Designing a minibinder against a Chloroflexota flavin-dependent oxidoreductase

The target is an LLM class flavin-dependent oxidoreductase from a Chloroflexota bacterium, possibly just one domain of it.

Target sequence: MTVAIGVRLPTGLDTGELLAEASALEAAGAELLWADESELDPITLLAAVAARTHTSGLGLQAPVEGRDRELATLRVLCRGRLRTGLPEGWVEGEIPDGRAAWRELKAGHEAAGTTGLLLAYDPRLLDLLRNPDQEDDRSQDLQLAQG

Starting 66-residue binder: GGMSSFEKFLIRLIKLLKAIEKSLIKEFKKEKDPEKKREIAKEIADVGEIIYEAKEALKKEREANS

The predicted pose of the binder on its target:
Amino acid sequence: MTVAIGVRLPTGLDTGELLAEASALEAAGAELLWADESELDPITLLAAVAARTHTSGLGLQAPVEGRDRELATLRVLCRGRLRTGLPEGWVEGEIPDGRAAWRELKAGHEAAGTTGLLLAYDPRLLDLLRNPDQEDDRSQDLQLAQG
Amino acid sequence: GGMSSFEKFLIRLIKLLKAIEKSLIKEFKKEKDPEKKREIAKEIADVGEIIYEAKEALKKEREANS
Repeated sequence: MTVAIGVRLPTGLDTGELLAEASALEAAGAELLWADESELDPITLLAAVAARTHTSGLGLQAPVEGRDRELATLRVLCRGRLRTGLPEGWVEGEIPDGRAAWRELKAGHEAAGTTGLLLAYDPRLLDLLRNPDQEDDRSQDLQLAQG
Repeated sequence: GGMSSFEKFLIRLIKLLKAIEKSLIKEFKKEKDPEKKREIAKEIADVGEIIYEAKEALKKEREANS
């Protein structure tokens, strides 16, 4: 796996569920966790995520006018992991359906020279990150092909 | 004077971090696996350092506003 994977953190979860998901995504190999501007304050959210993660980059849309001091505080708390804006060579995308399409997506980005791929959140992403080489279930497909 | 917007941000942040710390301490007390307990203890220490830094920033903000 040579293209880095980042994930936009989900909305609509309570804070505890969100932080657990962020920690799980990092453990599964996500190299960037992204807080979108929404009803939740992304600066406060990333400070909390920084407390529950250790290695992933922590990103948000930069800059927020009038919040330079809050952003400076977040930068200290993230200890070198803060990314203000999408890193160079990164593009946005969405998770495709199935592991074969997942592998094709990554191979296409590798061929294009993409450094990283920031994906919209999807509940299937943990499984895809943890088990990238696992075959899709083909038993149903084999039945149909023989009939 | 009054409370600045930055001071309000720090107060809210410290409250959130303390809630996280409390939750981690609860998990630590329930965890039986020694390796997982050590991981939780490390997380508690990390959160504690962040709380300390935020409290120092709050102290400085209050001194600057007095």

The binder sits on the target with two helices. From the first, Phe6 and Phe9 lie around target Glu70 and Thr73, while Leu13, Leu16 and Ile20 run along target Ala47 and Ala48. From the second, Val47 and Ile50 cover target Ala51, and glutamates pair with target Arg52, Arg69 and Arg79. All structures and binding effects here are model predictions, not measurements.

Each variant is built on the running best and compared with it. Substitutions are always in the binder, and target residues are labelled as such.

1. Glu43 to Asp leaves predicted binding essentially unchanged. The shorter acid still forms the salt bridge with target Arg52 and also rests against it, so either length seems workable in this setting. The starting design remains the running best.

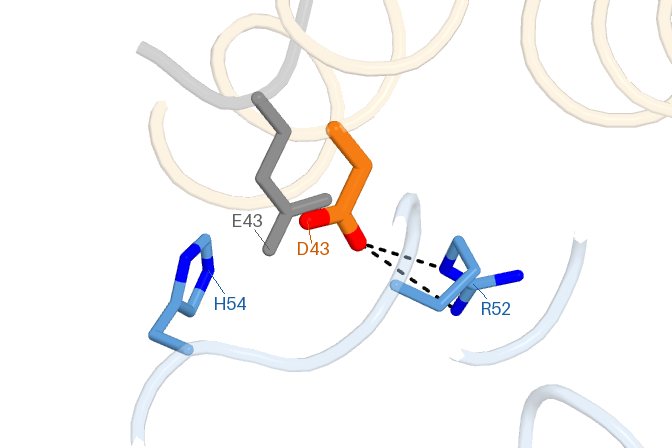
Glu43 to Asp near target Arg52 and His54, with the old side chain gray, the new one orange and target residues blue. In every panel, a dashed line is a polar contact in that particular model; the text counts only contacts that most of the models share.

2. Phe6 to Tyr is predicted to boost binding. The ring stays against target Arg69 and Glu70, and the added hydroxyl hydrogen-bonds to target Thr73. That bond probably explains the gain, which comes despite binder Ile20 losing contact with target Ala48. Tyr6 is carried forward.

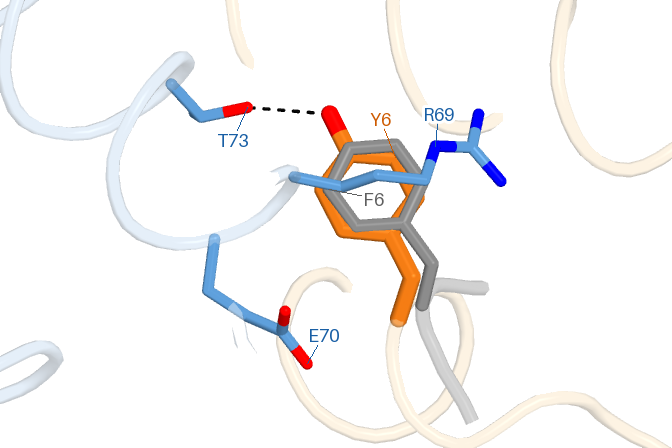
Phe6 to Tyr, with target Arg69, Glu70 and Thr73.

3. With Phe9 to Ile, Leu24 to Asn and Glu61 to Leu, the design ranks far lower. The model cannot place it reliably, so there are no new contacts to read. The substitutions remove a ring nestled among target Ile43, Thr44, Glu70 and Thr73, a nonpolar contact with target Arg52 and a salt bridge to target Arg69. Any of these could matter.

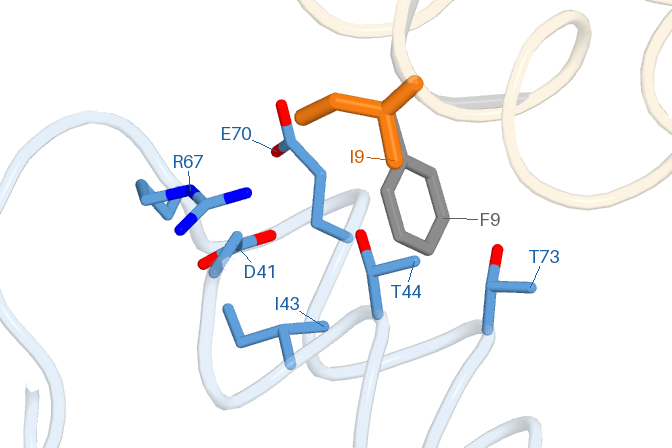
Phe9 to Ile, laid onto the earlier design's pose, near target Ile43, Thr44, Glu70 and Thr73.

4. Glu43 to Asp, now alongside Tyr6, gives weaker predicted binding. This time the aspartate only grazes target Arg52 and the salt bridge is gone. Being one carbon shorter, it may reach the arginine only when the helices sit just so. Glu43 stays.

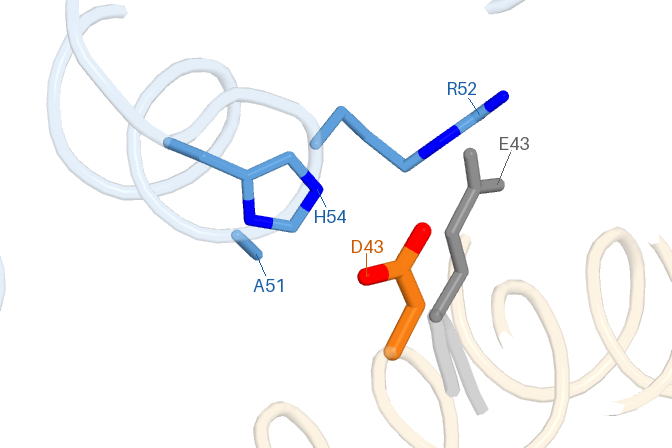
Glu43 to Asp, with target Ala51, Arg52 and His54.

5. Glu39 to His, Ile40 to Leu and Ala57 to Phe together rank far higher. Positions 39 and 40 have no lasting contact with the target before or after. Phe57, however, reaches target Thr73 and Val76, which alanine did not. Covering that surface is the most visible explanation, though the substitutions were not tested separately. All three enter the running best.

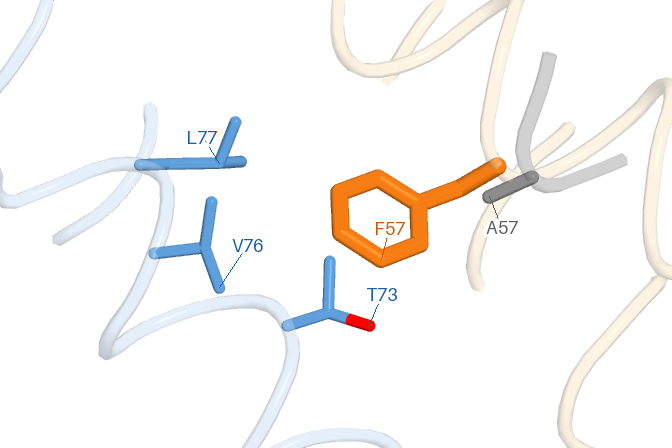
Ala57 to Phe, with target Thr73, Val76 and Leu77.

6. Predicted binding is greatly reduced by Tyr6 to Val, Phe9 to Tyr and Glu43 to Asp. Val6 still meets target Arg69 and Glu70 but cannot hydrogen-bond to target Thr73, and Tyr9 also loses that threonine. Asp43 gives up the salt bridge to target Arg52, and binder Glu53 slips off target Leu77. These losses plausibly add up.

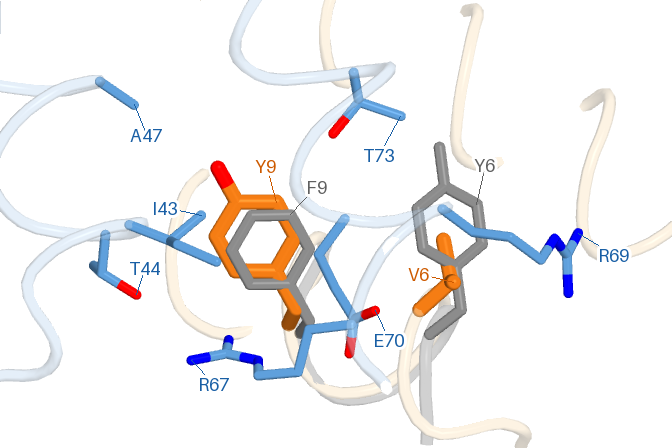
Phe9 to Tyr and Tyr6 to Val, near target Ile43, Thr44, Arg69, Glu70 and Thr73.

7. Leu10 to Ile, Glu43 to Ile and Val47 to Thr rank much worse. Position 10 only brushes target Thr73 either way. Ile43 lies against target Arg52 but cannot pair with its charge, while Thr47 brings a hydroxyl to the nonpolar target Ala51. Both look like poorer chemical matches, although their shares of the drop are unknown.

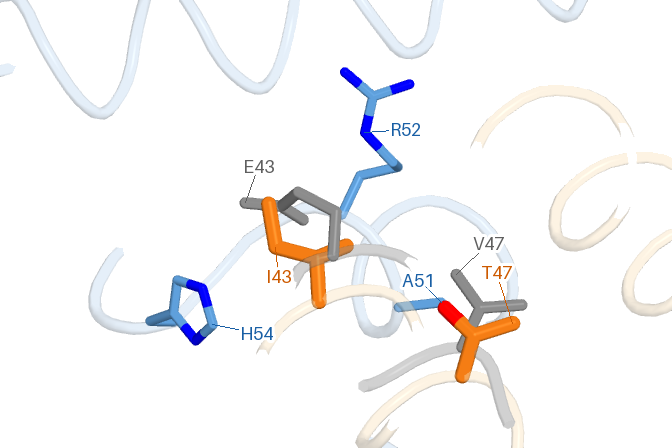
Glu43 to Ile and Val47 to Thr, with target Ala51, Arg52 and His54.

8. For Glu43 to Asp, Ile50 to Met and Phe57 to Glu, predicted binding is about the same. Glu57 keeps little of the ring's contact, and binder Leu13 leaves target Ala47. In exchange, Met50 adds target Ala50, binder Ile20 gains target Ala51, and Asp43 hydrogen-bonds to target His54 while binder Glu27 takes over the bridge to target Arg52. Gains may offset losses, so Phe57 is not indispensable. The running best stands.

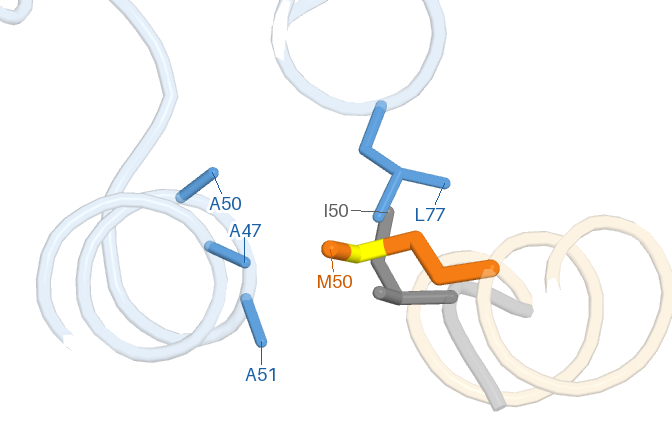
Ile50 to Met, with target Ala47, Ala50, Ala51 and Leu77.

9. Ser5 to Arg, Tyr6 to Lys and Phe9 to Glu are predicted to diminish binding sharply. No dependable binding position emerges. Both aromatic rings on the first helix give way to charged side chains, and in the earlier pose Glu9 would sit beside target Glu70. Lost packing and charge repulsion are reasonable suspects.

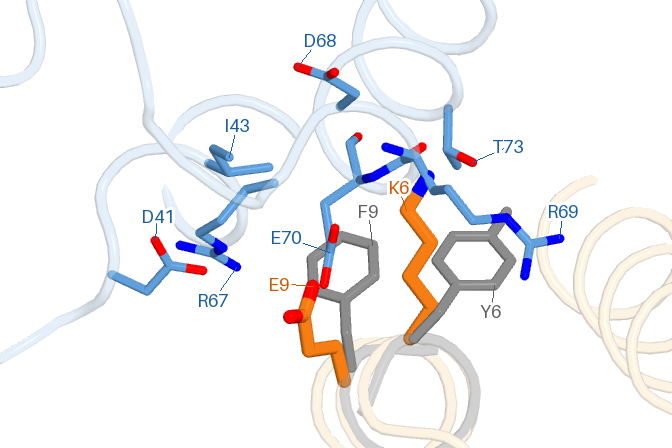
Phe9 to Glu and Tyr6 to Lys, laid onto the earlier design's pose, near target Ile43, Arg69, Glu70 and Thr73.

10. Leu16 to Asn, Glu43 to Gln and Ala54 to Leu make predicted binding far weaker. Leu16 was only lightly engaged, and Asn16 merely skims target Thr44. Neutral Gln43 loses the salt bridge to target Arg52. Leu54 reaches target Leu77, but binder Glu53 loses it, so that may be just a trade. The missing charge could contribute, as could a polar residue in the first helix's nonpolar stripe.

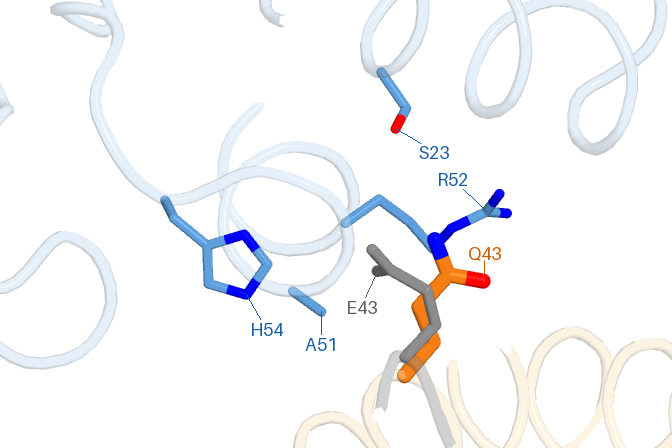
Glu43 to Gln, with target Ser23, Ala51, Arg52 and His54.

11. The variant with Phe9 to Asn, Asp46 to Met and Glu61 to Phe ranks lower. Asn9 hydrogen-bonds to target Glu70 but lacks the ring's broad packing. Met46 and Phe61 swap polar interactions with target His54 and Arg69, respectively, for nonpolar contact, and binder Ile50 loses target Leu77. Fresh contacts, including binder Leu13 with target Ala48, apparently fall short of compensating.

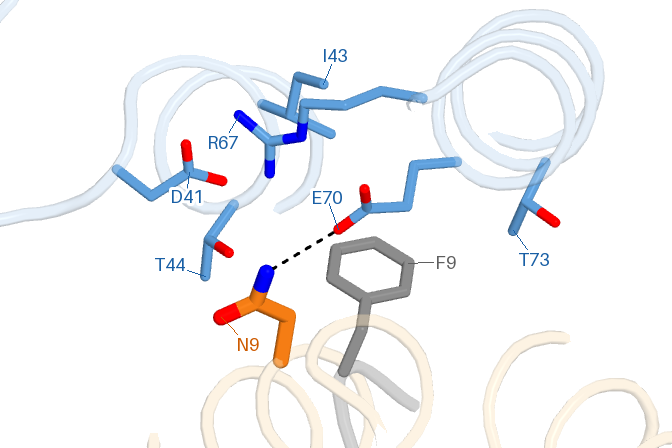
Phe9 to Asn, with target Ile43, Thr44, Glu70 and Thr73.

12. Phe9 to Ile, Leu17 to Ile and Asp46 to Ala rank far worse. The model again fails to settle on a placement. Leu17 had only light contacts, and Ala46 cannot keep the hydrogen bond to target His54. Both variants with Ile9 have ended this way despite different accompanying substitutions, suggesting that a branched aliphatic side chain is a poor stand-in for the flat ring.

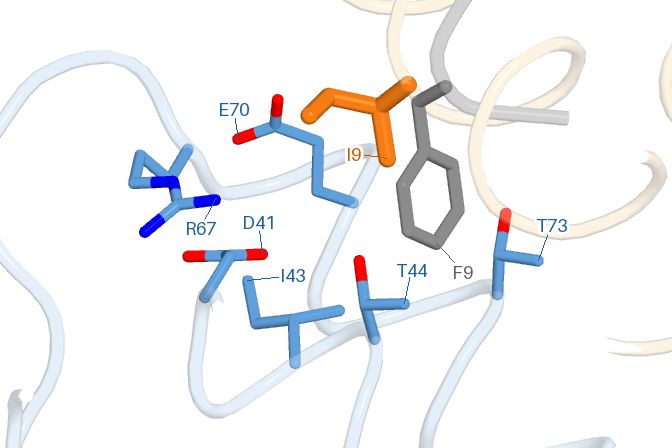
Phe9 to Ile, with target Asp41, Ile43, Thr44, Glu70 and Thr73.

13. Asp46 to Gln makes no appreciable difference to predicted binding. The hydrogen bond to target His54 is replaced by bonds to the backbone of target Ala50, Ala51 and Thr53, and binder Ile50 picks up target Ala50. This spot seems to accept different polar arrangements about equally. Asp46 is retained.

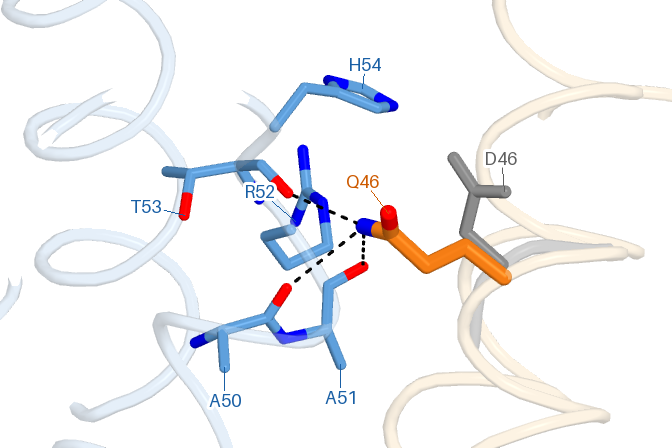
Asp46 to Gln, with target Ala50, Ala51, Thr53 and His54.

14. With Leu24 to Asp, predicted binding is improved. Leucine simply leaned on target Arg52, whereas aspartate forms a salt bridge with it. Binder Glu43 also settles closer against that arginine, and binder Lys42 gains a hydrogen bond to target His54. Matching the arginine's charge appears more useful than covering it. Asp24 joins the running best.

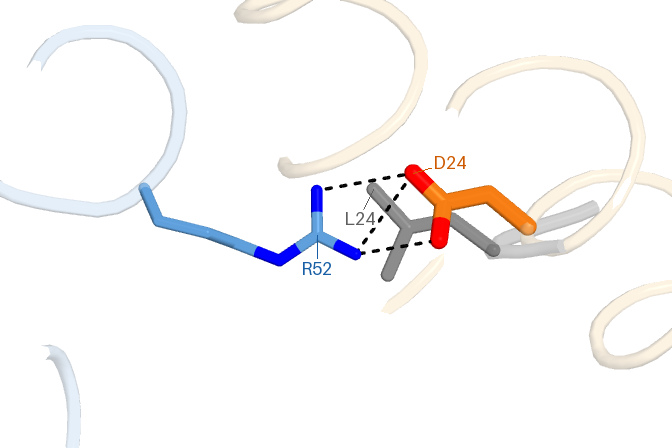
Leu24 to Asp, with target Arg52.

15. Leu13 to Met, Ile50 to Leu and Glu61 to Leu reduce predicted binding. Met13 adds target Leu77 and Leu50 adds target Ala50, but Leu61 cannot keep the salt bridge to target Arg69. Binder Phe9, Leu16 and Lys42 also lose contact with target Thr44, Thr15 and His54, respectively. The new packing may come at the expense of the fit elsewhere.

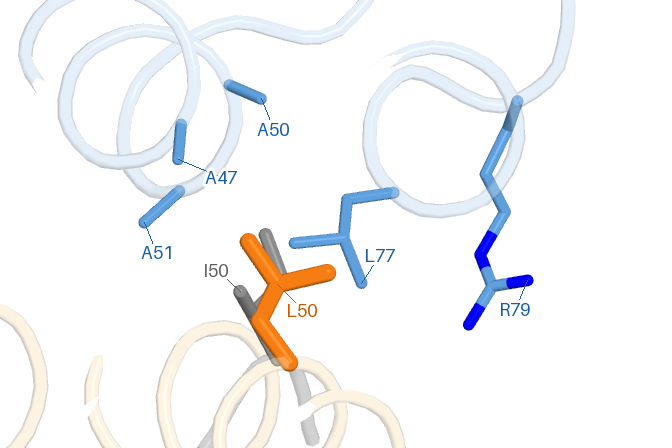
Ile50 to Leu, with target Ala47, Ala50, Ala51 and Leu77.

16. Leu13 to Asn, Asp24 to Glu and Asp46 to His leave the ranking roughly level. Asn13 moves from target Ala47 to hydrogen-bond with target Thr44, and Glu24 preserves the bridge to target Arg52. His46 bonds to the backbone of target Ala50 and Thr53 while resting against target Ala51 and His54. Each finds a suitable partner, which may explain the tolerance. None is carried forward.

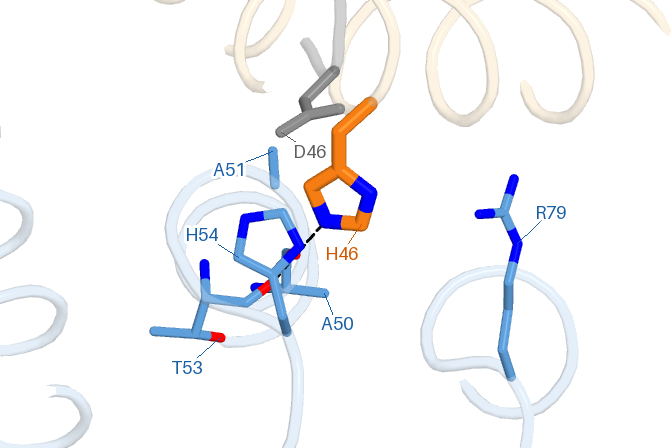
Asp46 to His, with target Ala50, Ala51, Thr53 and His54.

17. Predicted binding is much weaker after Ser5 to Lys, Leu17 to Phe and Glu49 to Asp. Lys5 puts a positive charge near target Arg67, and the shorter Asp49 loses the salt bridge to target Arg79. Phe17 adds target Ala47, but binder Phe9, Leu13 and Leu16 each shed earlier contacts, perhaps because the bulky ring shifts the helix. The effects cannot be separated.

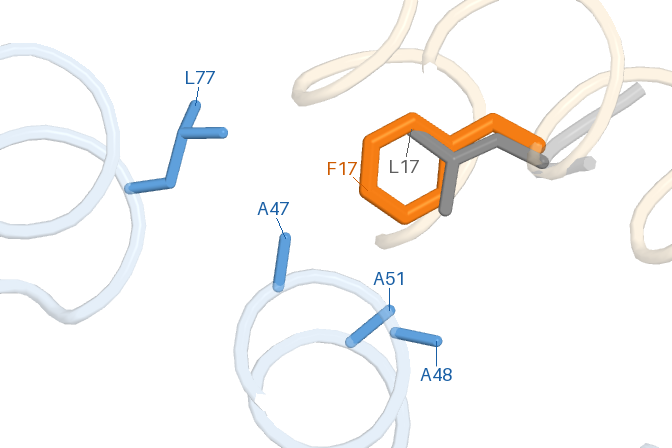
Leu17 to Phe, with target Ala47, Ala48, Ala51 and Leu77.

18. Ile50 to Gln ranks worse. Glutamine still contacts target Ala51 and Leu77, and it adds hydrogen bonds to the backbone of target Ala47 and Leu77, so the contacts alone do not explain the drop. Burying an amide in this nonpolar patch may cost more in lost interactions with water than those bonds return. Ile50 stays.

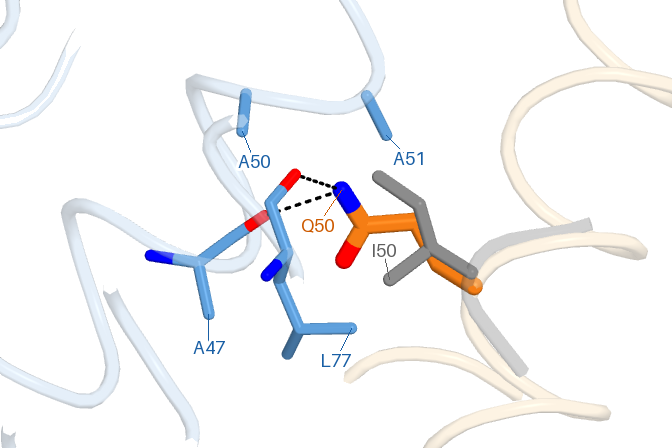
Ile50 to Gln, with target Ala47, Ala50, Ala51 and Leu77.

The best design overall is variant 14, which carries Phe6 to Tyr, Leu24 to Asp, Glu39 to His, Ile40 to Leu and Ala57 to Phe. It ranks far higher than the start, and its interface is predicted with confidence.

Final sequence: GGMSSYEKFLIRLIKLLKAIEKSDIKEFKKEKDPEKKRHLAKEIADVGEIIYEAKEFLKKEREANS

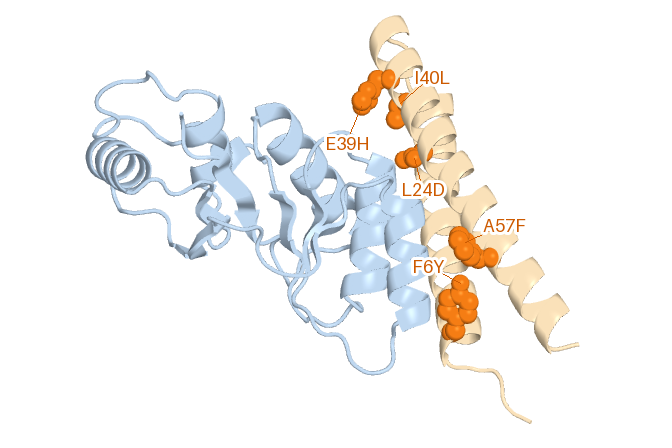
The final complex, with the target pale blue, the binder pale orange and side chains that differ from the start as orange spheres.

For this target, the predictions favor a nonpolar center bordered by acids. On the binder's first helix, they favor Tyr6, hydrogen-bonded to target Thr73, and Phe9 against target Ile43, Thr44 and Glu70. Every variant replacing Phe9 ranks lower, though always with other substitutions present. Aliphatic side chains at binder positions 16, 17, 47 and 50 suit the surface around target Ala48, Ala51 and Leu77. Binder Phe57 usefully covers target Thr73 and Val76 but may be replaceable, and positions 13 and 46 can accommodate polar residues that find a partner.

Around the border, the predictions favor Asp or Glu at binder position 24 and Glu43 for target Arg52, Glu49 and Glu53 for target Arg79, and Glu61 for target Arg69. They argue against shortening or neutralizing those last four glutamates where that breaks a salt bridge, and against an amide at binder position 50. More tentatively, they also discourage positive charge near target Arg67 and extra bulk at binder position 17.